The target is methylated-DNA--protein-cysteine methyltransferase.

Target sequence: MMHPTIYWTEMSSPIGPLVLMATDSGLCKIEFGGFAQREDKLRNWINSWFPKGTGIAQDQPAEHVILKEAEAQLKRYFAGELQIFTVKLDMRGTPFQTRVWQALLEVPYGESRSYKHIAGAIEQPKAVRAVGGANNRNPVPLIVPCHRIIGAGGAMVGYGGGLDIKTSLLELERQ

Starting minibinder: SIKEIMSEIGDRMIDVINELDDEELEEEVFKLYDKFVDLVGQKGDDDPELDKIYDEMEKMMDKVEKWKEQQ

Predicted structure:
Amino acid sequence: MMHPTIYWTEMSSPIGPLVLMATDSGLCKIEFGGFAQREDKLRNWINSWFPKGTGIAQDQPAEHVILKEAEAQLKRYFAGELQIFTVKLDMRGTPFQTRVWQALLEVPYGESRSYKHIAGAIEQPKAVRAVGGANNRNPVPLIVPCHRIIGAGGAMVGYGGGLDIKTSLLELERQ
Amino acid sequence: SIKEIMSEIGDRMIDVINELDDEELEEEVFKLYDKFVDLVGQKGDDDPELDKIYDEMEKMMDKVEKWKEQQ
Repeated sequence: MMHPTIYWTEMSSPIGPLVLMATDSGLCKIEFGGFAQREDKLRNWINSWFPKGTGIAQDQPAEHVILKEAEAQLKRYFAGELQIFTVKLDMRGTPFQTRVWQALLEVPYGESRSYKHIAGAIEQPKAVRAVGGANNRNPVPLIVPCHRIIGAGGAMVGYGGGLDIKTSLLELERQ
Repeated sequence: SIKEIMSEIGDRMIDVINELDDEELEEEVFKLYDKFVDLVGQKGDDDPELDKIYDEMEKMMDKVEKWKEQQ
């Protein structure tokens, strides 16, 4: 038995249902929407990043330590009571994507940065479009703060979860 | 695995974009990179579309090397 089991739970939130997924190493996915509507997408994602035969198991209500902690921190975040997440992450992606997501983690709660800033921070200043692509493919939104990255001059530009969600999260963090 | 090899090539393609001074070649490199990133996140290791994109990525890197030799 060399394949991990991926556990998932669904939680409600002010921005709609969220699916949380974890391995024993950490939280690996947050998906906007409910599991029933997102199942095919999530299974394709698992098939892409995990070995064949990787199991998936529902953990509802969440008893897996990573999912339980992530759900609790997200509830406090949405209540305006948490600014810094401490749940372990197990992010899957290319080395470039991982560099981008690590740079996103350094953007403080309540602040914003440009895509150019992130490209500069990873020492690839011409790769602004690729940074945008990595930002839009962030597997753990909310906790890895892709919503804190905005266009030049403060413009709200495209992204993975909807501009309404991005705006709502930025407003939450400014309170 | 094939995805690890392809991801290393993909990272080199991004590095090359930082080195290129040719907008048309930069666009070609980026378009192929973006196609790869979509497929790597959606297809399993055995999918023949990955083999096809891998071949295109290697050919693109050969094209970039020829461009560099001409500078």

All structures and effects on binding described here are computed, not measured.

The first design makes two substitutions in the binder's second helix, E26G and D38N, and underperforms the starting sequence in silico. E26 forms a salt bridge with the target's K126, which glycine cannot replace. N38 still reaches the target's R137, but through a hydrogen bond where D38 had a salt bridge. Each substitution removes a negative charge facing a positive one, so either could explain the loss. The starting sequence remains the running best.

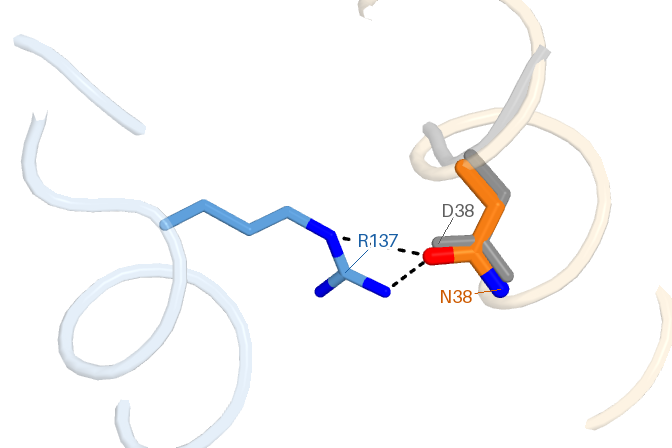
D38N beside the target's R137, with the old side chain in gray, the new one in orange and the target in blue. The close-ups each come from a single predicted structure, whose polar contacts are dashed; only those that persist from model to model count as bonds in the text.

With K3Q and N18T, both in the first helix, computed binding goes down sharply. The original K3 hydrogen-bonds to the backbone of the target's S48, while N18 rests against the target's Q124 and hydrogen-bonds to the backbone of its K126. The shorter replacements may fail to reach these partners, but the design cannot be placed reliably on the target, so its contacts are unknown.

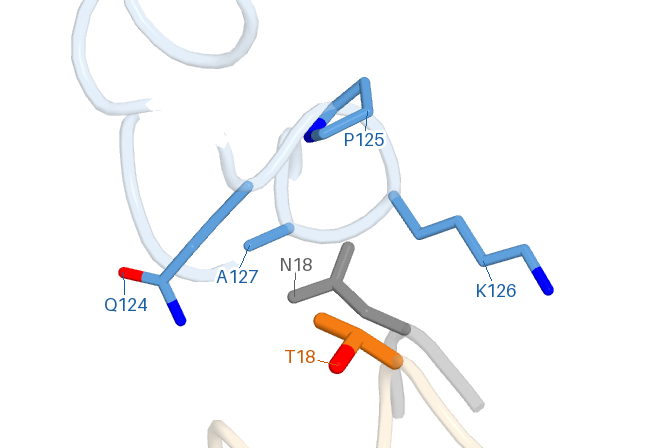
N18T with the target's Q124, P125, K126 and A127.

Combining D11N in the first helix with F36N in the second is predicted to be severely damaging. D11 lies against the target's P95 and F96, accepts a hydrogen bond from the F96 backbone and pairs with its R99. The binder's F36 only grazes the target's T94. No dependable complex emerges for this design, and the cause could be the missing charge, the loss of a large hydrophobic ring, or both.

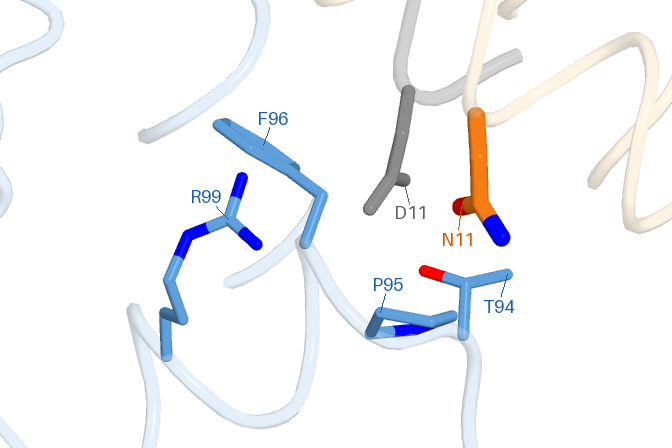
D11N near the target's T94, P95, F96 and R99.

The next design carries S7R and N18Y in the first helix and greatly underperforms in silico. The small S7 sits against the target's T94, and N18 fits alongside the target loop containing Q124 and K126. Both replacements are much bulkier, so crowding is plausible, although the modelled placement is too uncertain to show it.

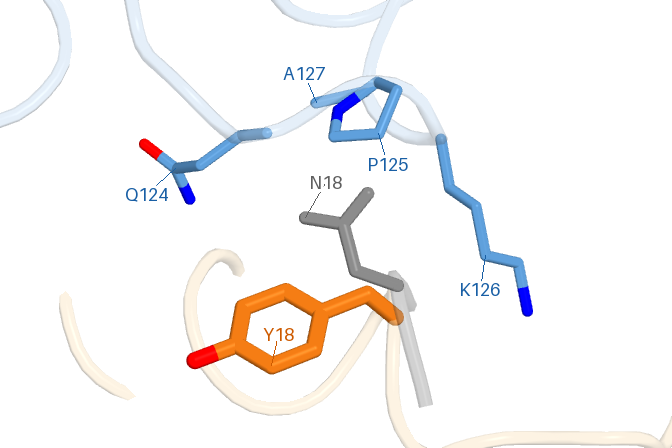
N18Y alongside the target's Q124 to A127.

Q42T, at the end of the second helix, and G44P, in the loop that follows, are together predicted to be advantageous. Position 42 hydrogen-bonds to the target's S48 through its own backbone both before and after. P44 brushes the target's N47 and S48, where glycine brushed only N47. Such similar contacts do not explain the gain, though proline may help by stiffening the loop. Both substitutions carry forward into the new running best.

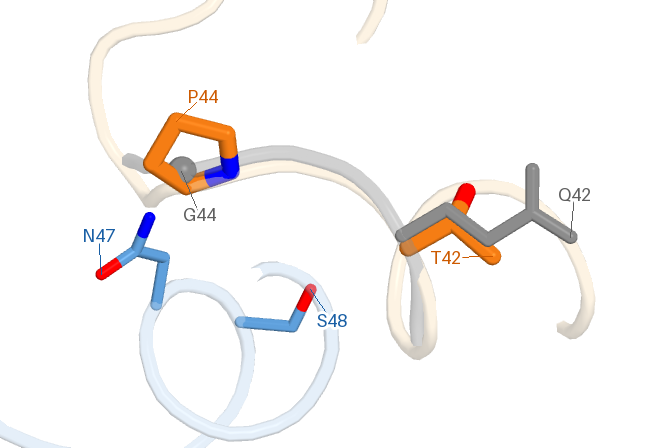
Q42T and G44P next to the target's N47 and S48.

Adding S7T in the first helix and G41S in the second sends computed binding down. In the running best, S7 touches the target's T94 and P95, whereas T7 keeps only T94. S41 preserves glycine's backbone hydrogen bond to the target's S48, and the binder's I17 gains contact with the target's K126. These modest shifts leave the cause unclear, and neither substitution is kept.

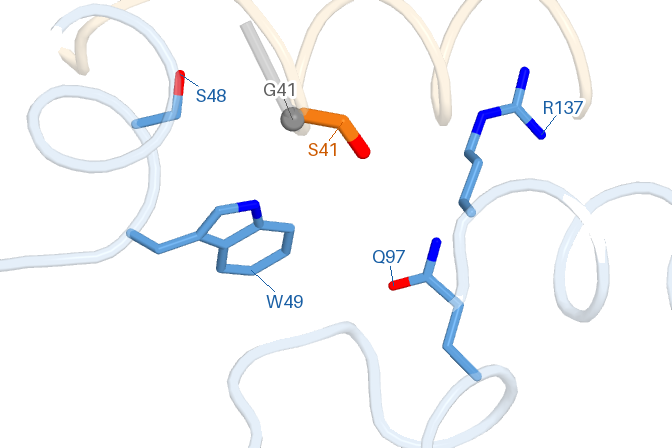
G41S with the target's S48, W49, Q97 and R137.

F30P, a single substitution within the second helix, is predicted to be highly damaging. The phenylalanine ring lies against the target's R129 and A130, and with proline there is no trustworthy bound arrangement. Proline removes that broad nonpolar surface and also lacks the backbone NH needed for helical hydrogen bonding, so the binder's fold may suffer along with its interface.

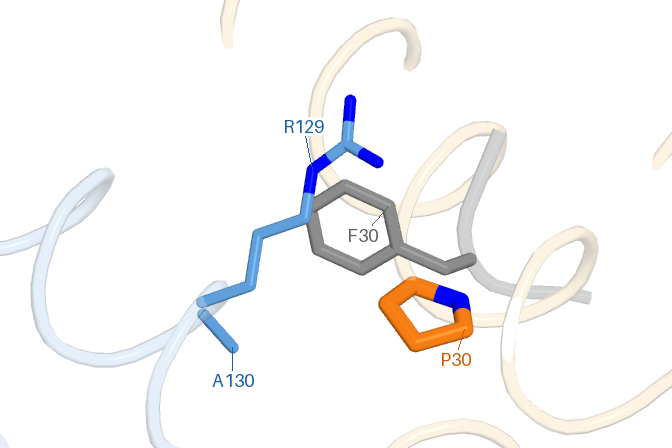
F30P opposite the target's R129 and A130.

A design pairing I17A in the first helix with E27N in the second underperforms by a wide margin in silico. I17 makes only glancing contact with the target's K126, while E27 forms a salt bridge with its R129. The new contacts cannot be modelled with confidence. Losing the charge pair is a reasonable suspect, but trimming isoleucine to alanine could also loosen the binder's own packing.

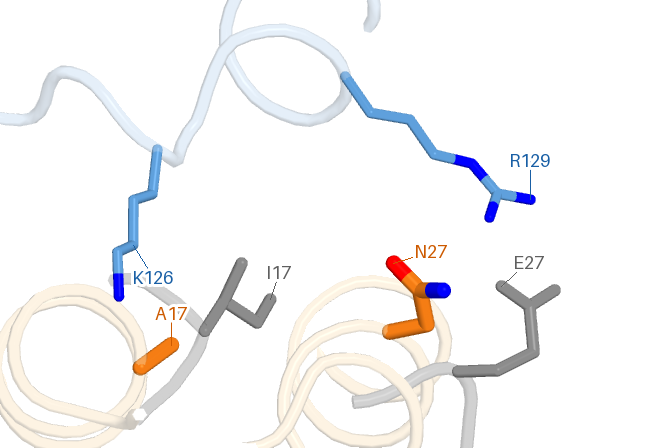
E27N and I17A with the target's K126 and R129.

With V37D alone, in the second helix, computed binding goes up substantially. Valine simply rests against the target's R137. Aspartate keeps that contact, adds a salt bridge to the same arginine and hydrogen-bonds to the target's Q97. The site appears to favor a short acidic side chain that can satisfy polar neighbors in a way valine cannot. Elsewhere, the binder's I17, Y33 and V40 settle against the target's K126, A130 and T94, respectively. This design becomes the running best.

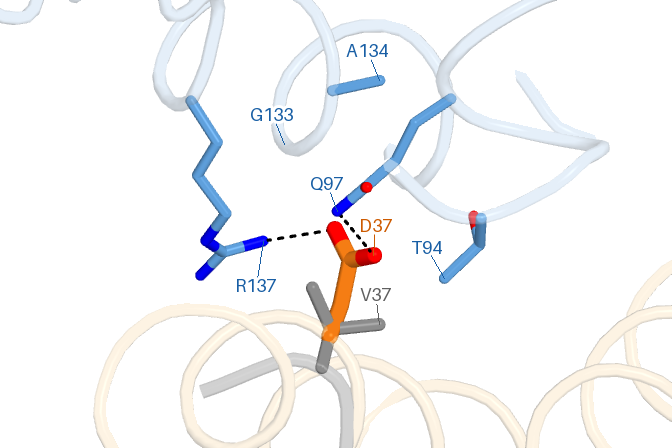
V37D among the target's T94, Q97, G133, A134 and R137.

Next come N18E in the first helix and D34E in the second, a combination predicted to be strongly damaging. E18 lies along the target's Q124, P125 and K126 and retains the hydrogen bond to the K126 backbone, but loses the one N18 now makes to Q124. The longer acid at position 34 switches its salt bridge from the target's R137 to its R129. The binder's I14 also loses the target's Q124, and F30 loses the target's A130, suggesting a wider disturbance of the fit.

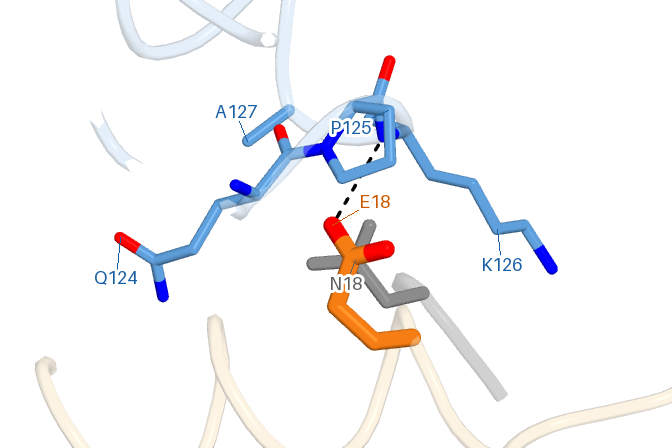
N18E, from the design that includes D34E, with the target's Q124 to A127.

When N18E is paired instead with F36Y in the second helix, the design underperforms in silico. E18 stays in contact with the target's K126 but leaves Q124, and Y36 only skims the target's T94, against which F36 now sits closely. The binder's I14 and D15 also let go of Q124, and its S7 separates from T94. Both N18E designs weaken the modelled hold on Q124, which casts suspicion on glutamate without isolating its effect.

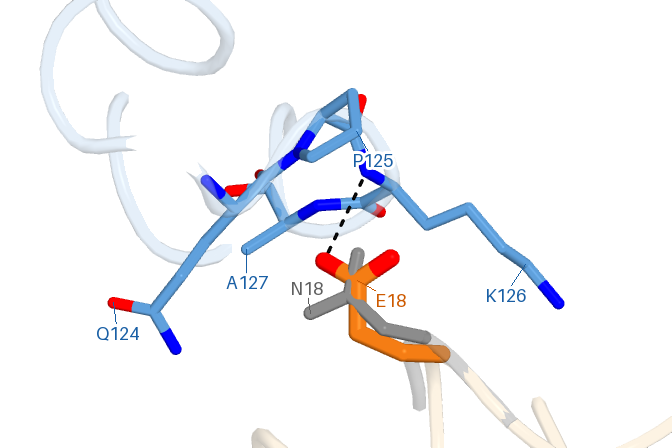
N18E, from the design that includes F36Y, with the target's Q124 to A127.

With D11E and I17L in the first helix, the binder outperforms the running best in silico. At this stage D11 has only its salt bridge to the target's R99. E11 keeps it and recovers the hydrogen bond to the target's F96 backbone, perhaps because the extra methylene makes both partners easier to reach. L17 touches the target's K126 more lightly than isoleucine does, and the binder's E26 loses its salt bridge to that lysine. The gain cannot be assigned to either substitution alone, and both carry forward.

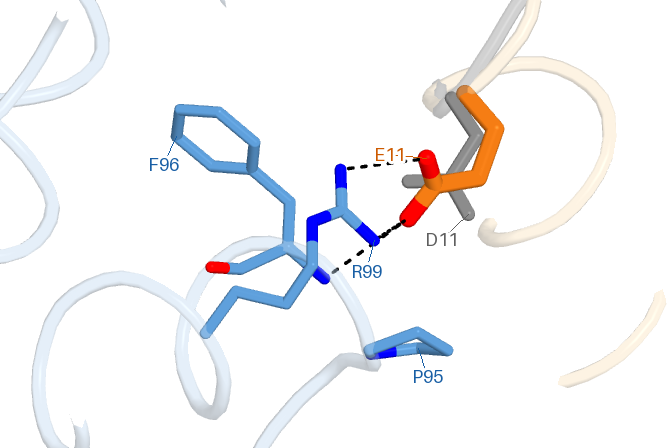
D11E beside the target's P95, F96 and R99.

Computed binding falls steeply with F30E and T42L, both in the second helix. E30 still lies against the target's R129, but forms no salt bridge with it and gives up the ring's contact with the target's A130. L42 keeps the backbone hydrogen bond to the target's S48. The binder's N18 loses much of its hold on the target's Q124 and K126, although L17 and E26 gain interactions with that lysine. A nearby arginine, it seems, does not guarantee that an acid will fit.

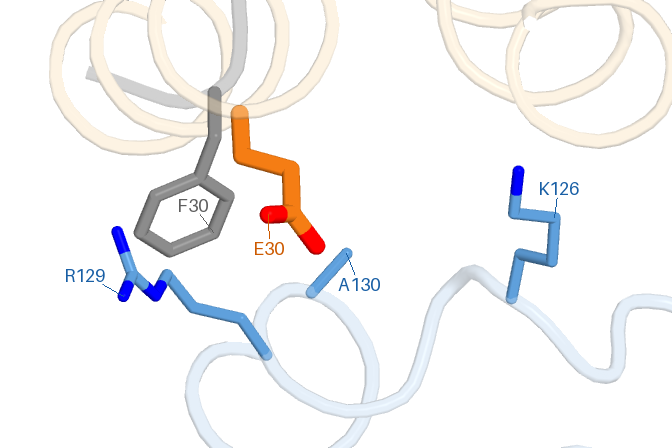
F30E with the target's K126, R129 and A130.

N18Q, on its own in the first helix, is predicted to be tolerated, with essentially no change in computed binding. Like asparagine, glutamine nestles against the target's Q124 and K126, hydrogen-bonding to Q124 and to the K126 backbone. A neutral amide can both donate and accept hydrogen bonds, which may matter more here than its exact length. The running best keeps N18.

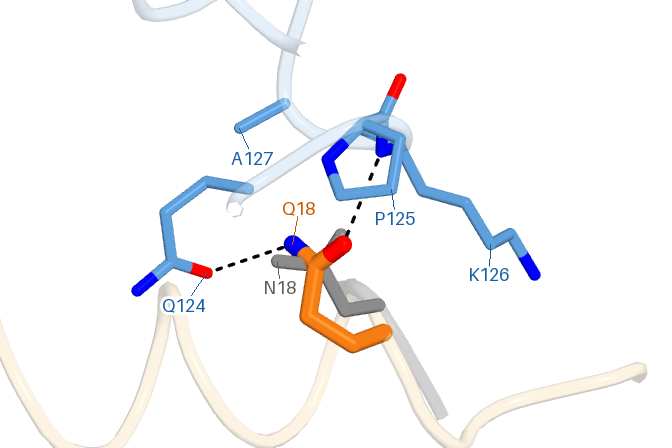
N18Q next to the target's Q124, P125, K126 and A127.

L20N, in the loop between the first two helices, and Y33M, in the second helix, are jointly predicted to be very damaging. L20 has a faint contact with the target's K126 and Y33 leans on its A130, while neither replacement maintains any target contact. The binder's I14 also loses the target's F96 and Q124, and E11 trades its hydrogen bond to F96 for simple packing. These changes in the first helix suggest that one or both original residues help position the helices.

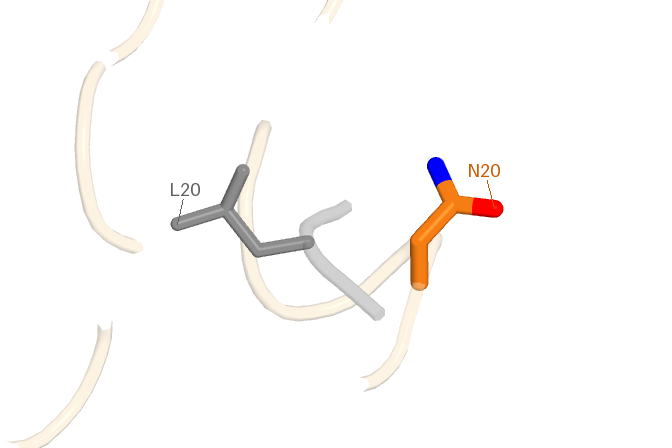
L20N, with no target residue close enough to be drawn.

A design with L17M in the first helix and F30L in the second underperforms heavily in silico. Methionine, like leucine, only grazes the target's K126. L30 reaches the target's R129 but not A130, and the binder's N18 disengages from the target's Q124. As with F30E, replacing the ring goes with losing A130, so hydrophobicity alone may not suffice, though L17M could contribute.

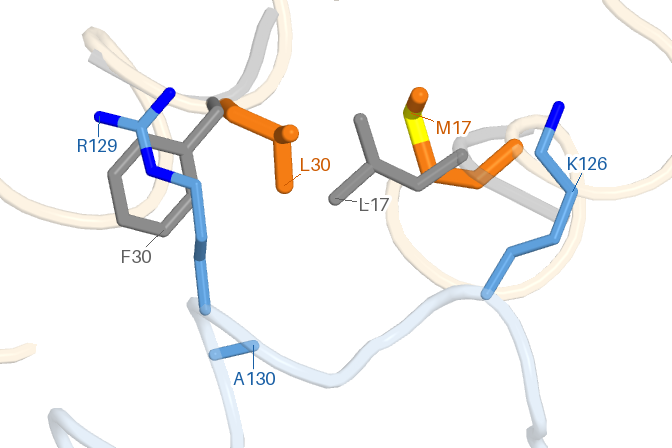
F30L and L17M with the target's K126, R129 and A130.

The best design overall carries D11E, I17L, V37D, Q42T and G44P. It far outperforms the starting sequence in silico, and its interface is predicted with confidence.

Final sequence: SIKEIMSEIGERMIDVLNELDDEELEEEVFKLYDKFDDLVGTKPDDDPELDKIYDEMEKMMDKVEKWKEQQ

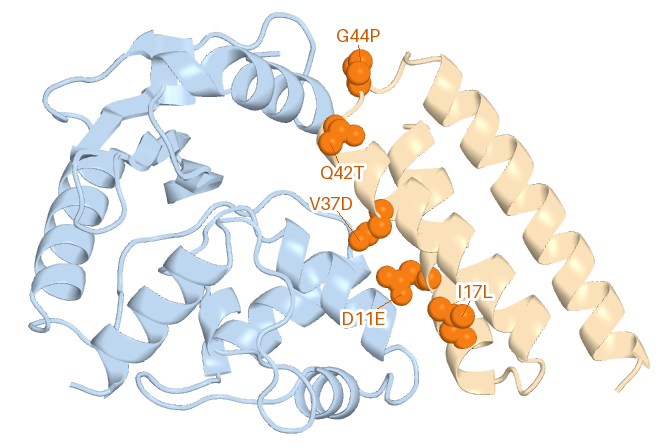
The final complex, with the target in pale blue, the binder in pale orange and side chains that differ from the start as orange spheres.

The predictions favor a binder that meets this target's basic residues with well-placed acids. The clearest case is D37, which engages the target's Q97 and R137. The binder's D34 and D38 also pair with R137, while E27 and D46 pair with the target's R129 and K52. Binder position 11 appears to suit an acid that reaches both the target's R99 and its F96 backbone, and position 18 a neutral amide facing the target's Q124 and K126, supported by the binder's D15.

Between these polar sites, the favored design uses nonpolar and aromatic side chains: I14 against the target's F96, F30 and Y33 over its A130, and F36 and V40 around its T94. Binder positions 41 to 43 hold the target's S48 through their backbone, so local shape probably matters there.

The predictions argue most directly against proline at binder position 30. The paired substitutions also suggest avoiding other nonaromatic residues there, neutralizing the interface acids, replacing the amide at 18, enlarging S7, or giving up L20 and Y33 together.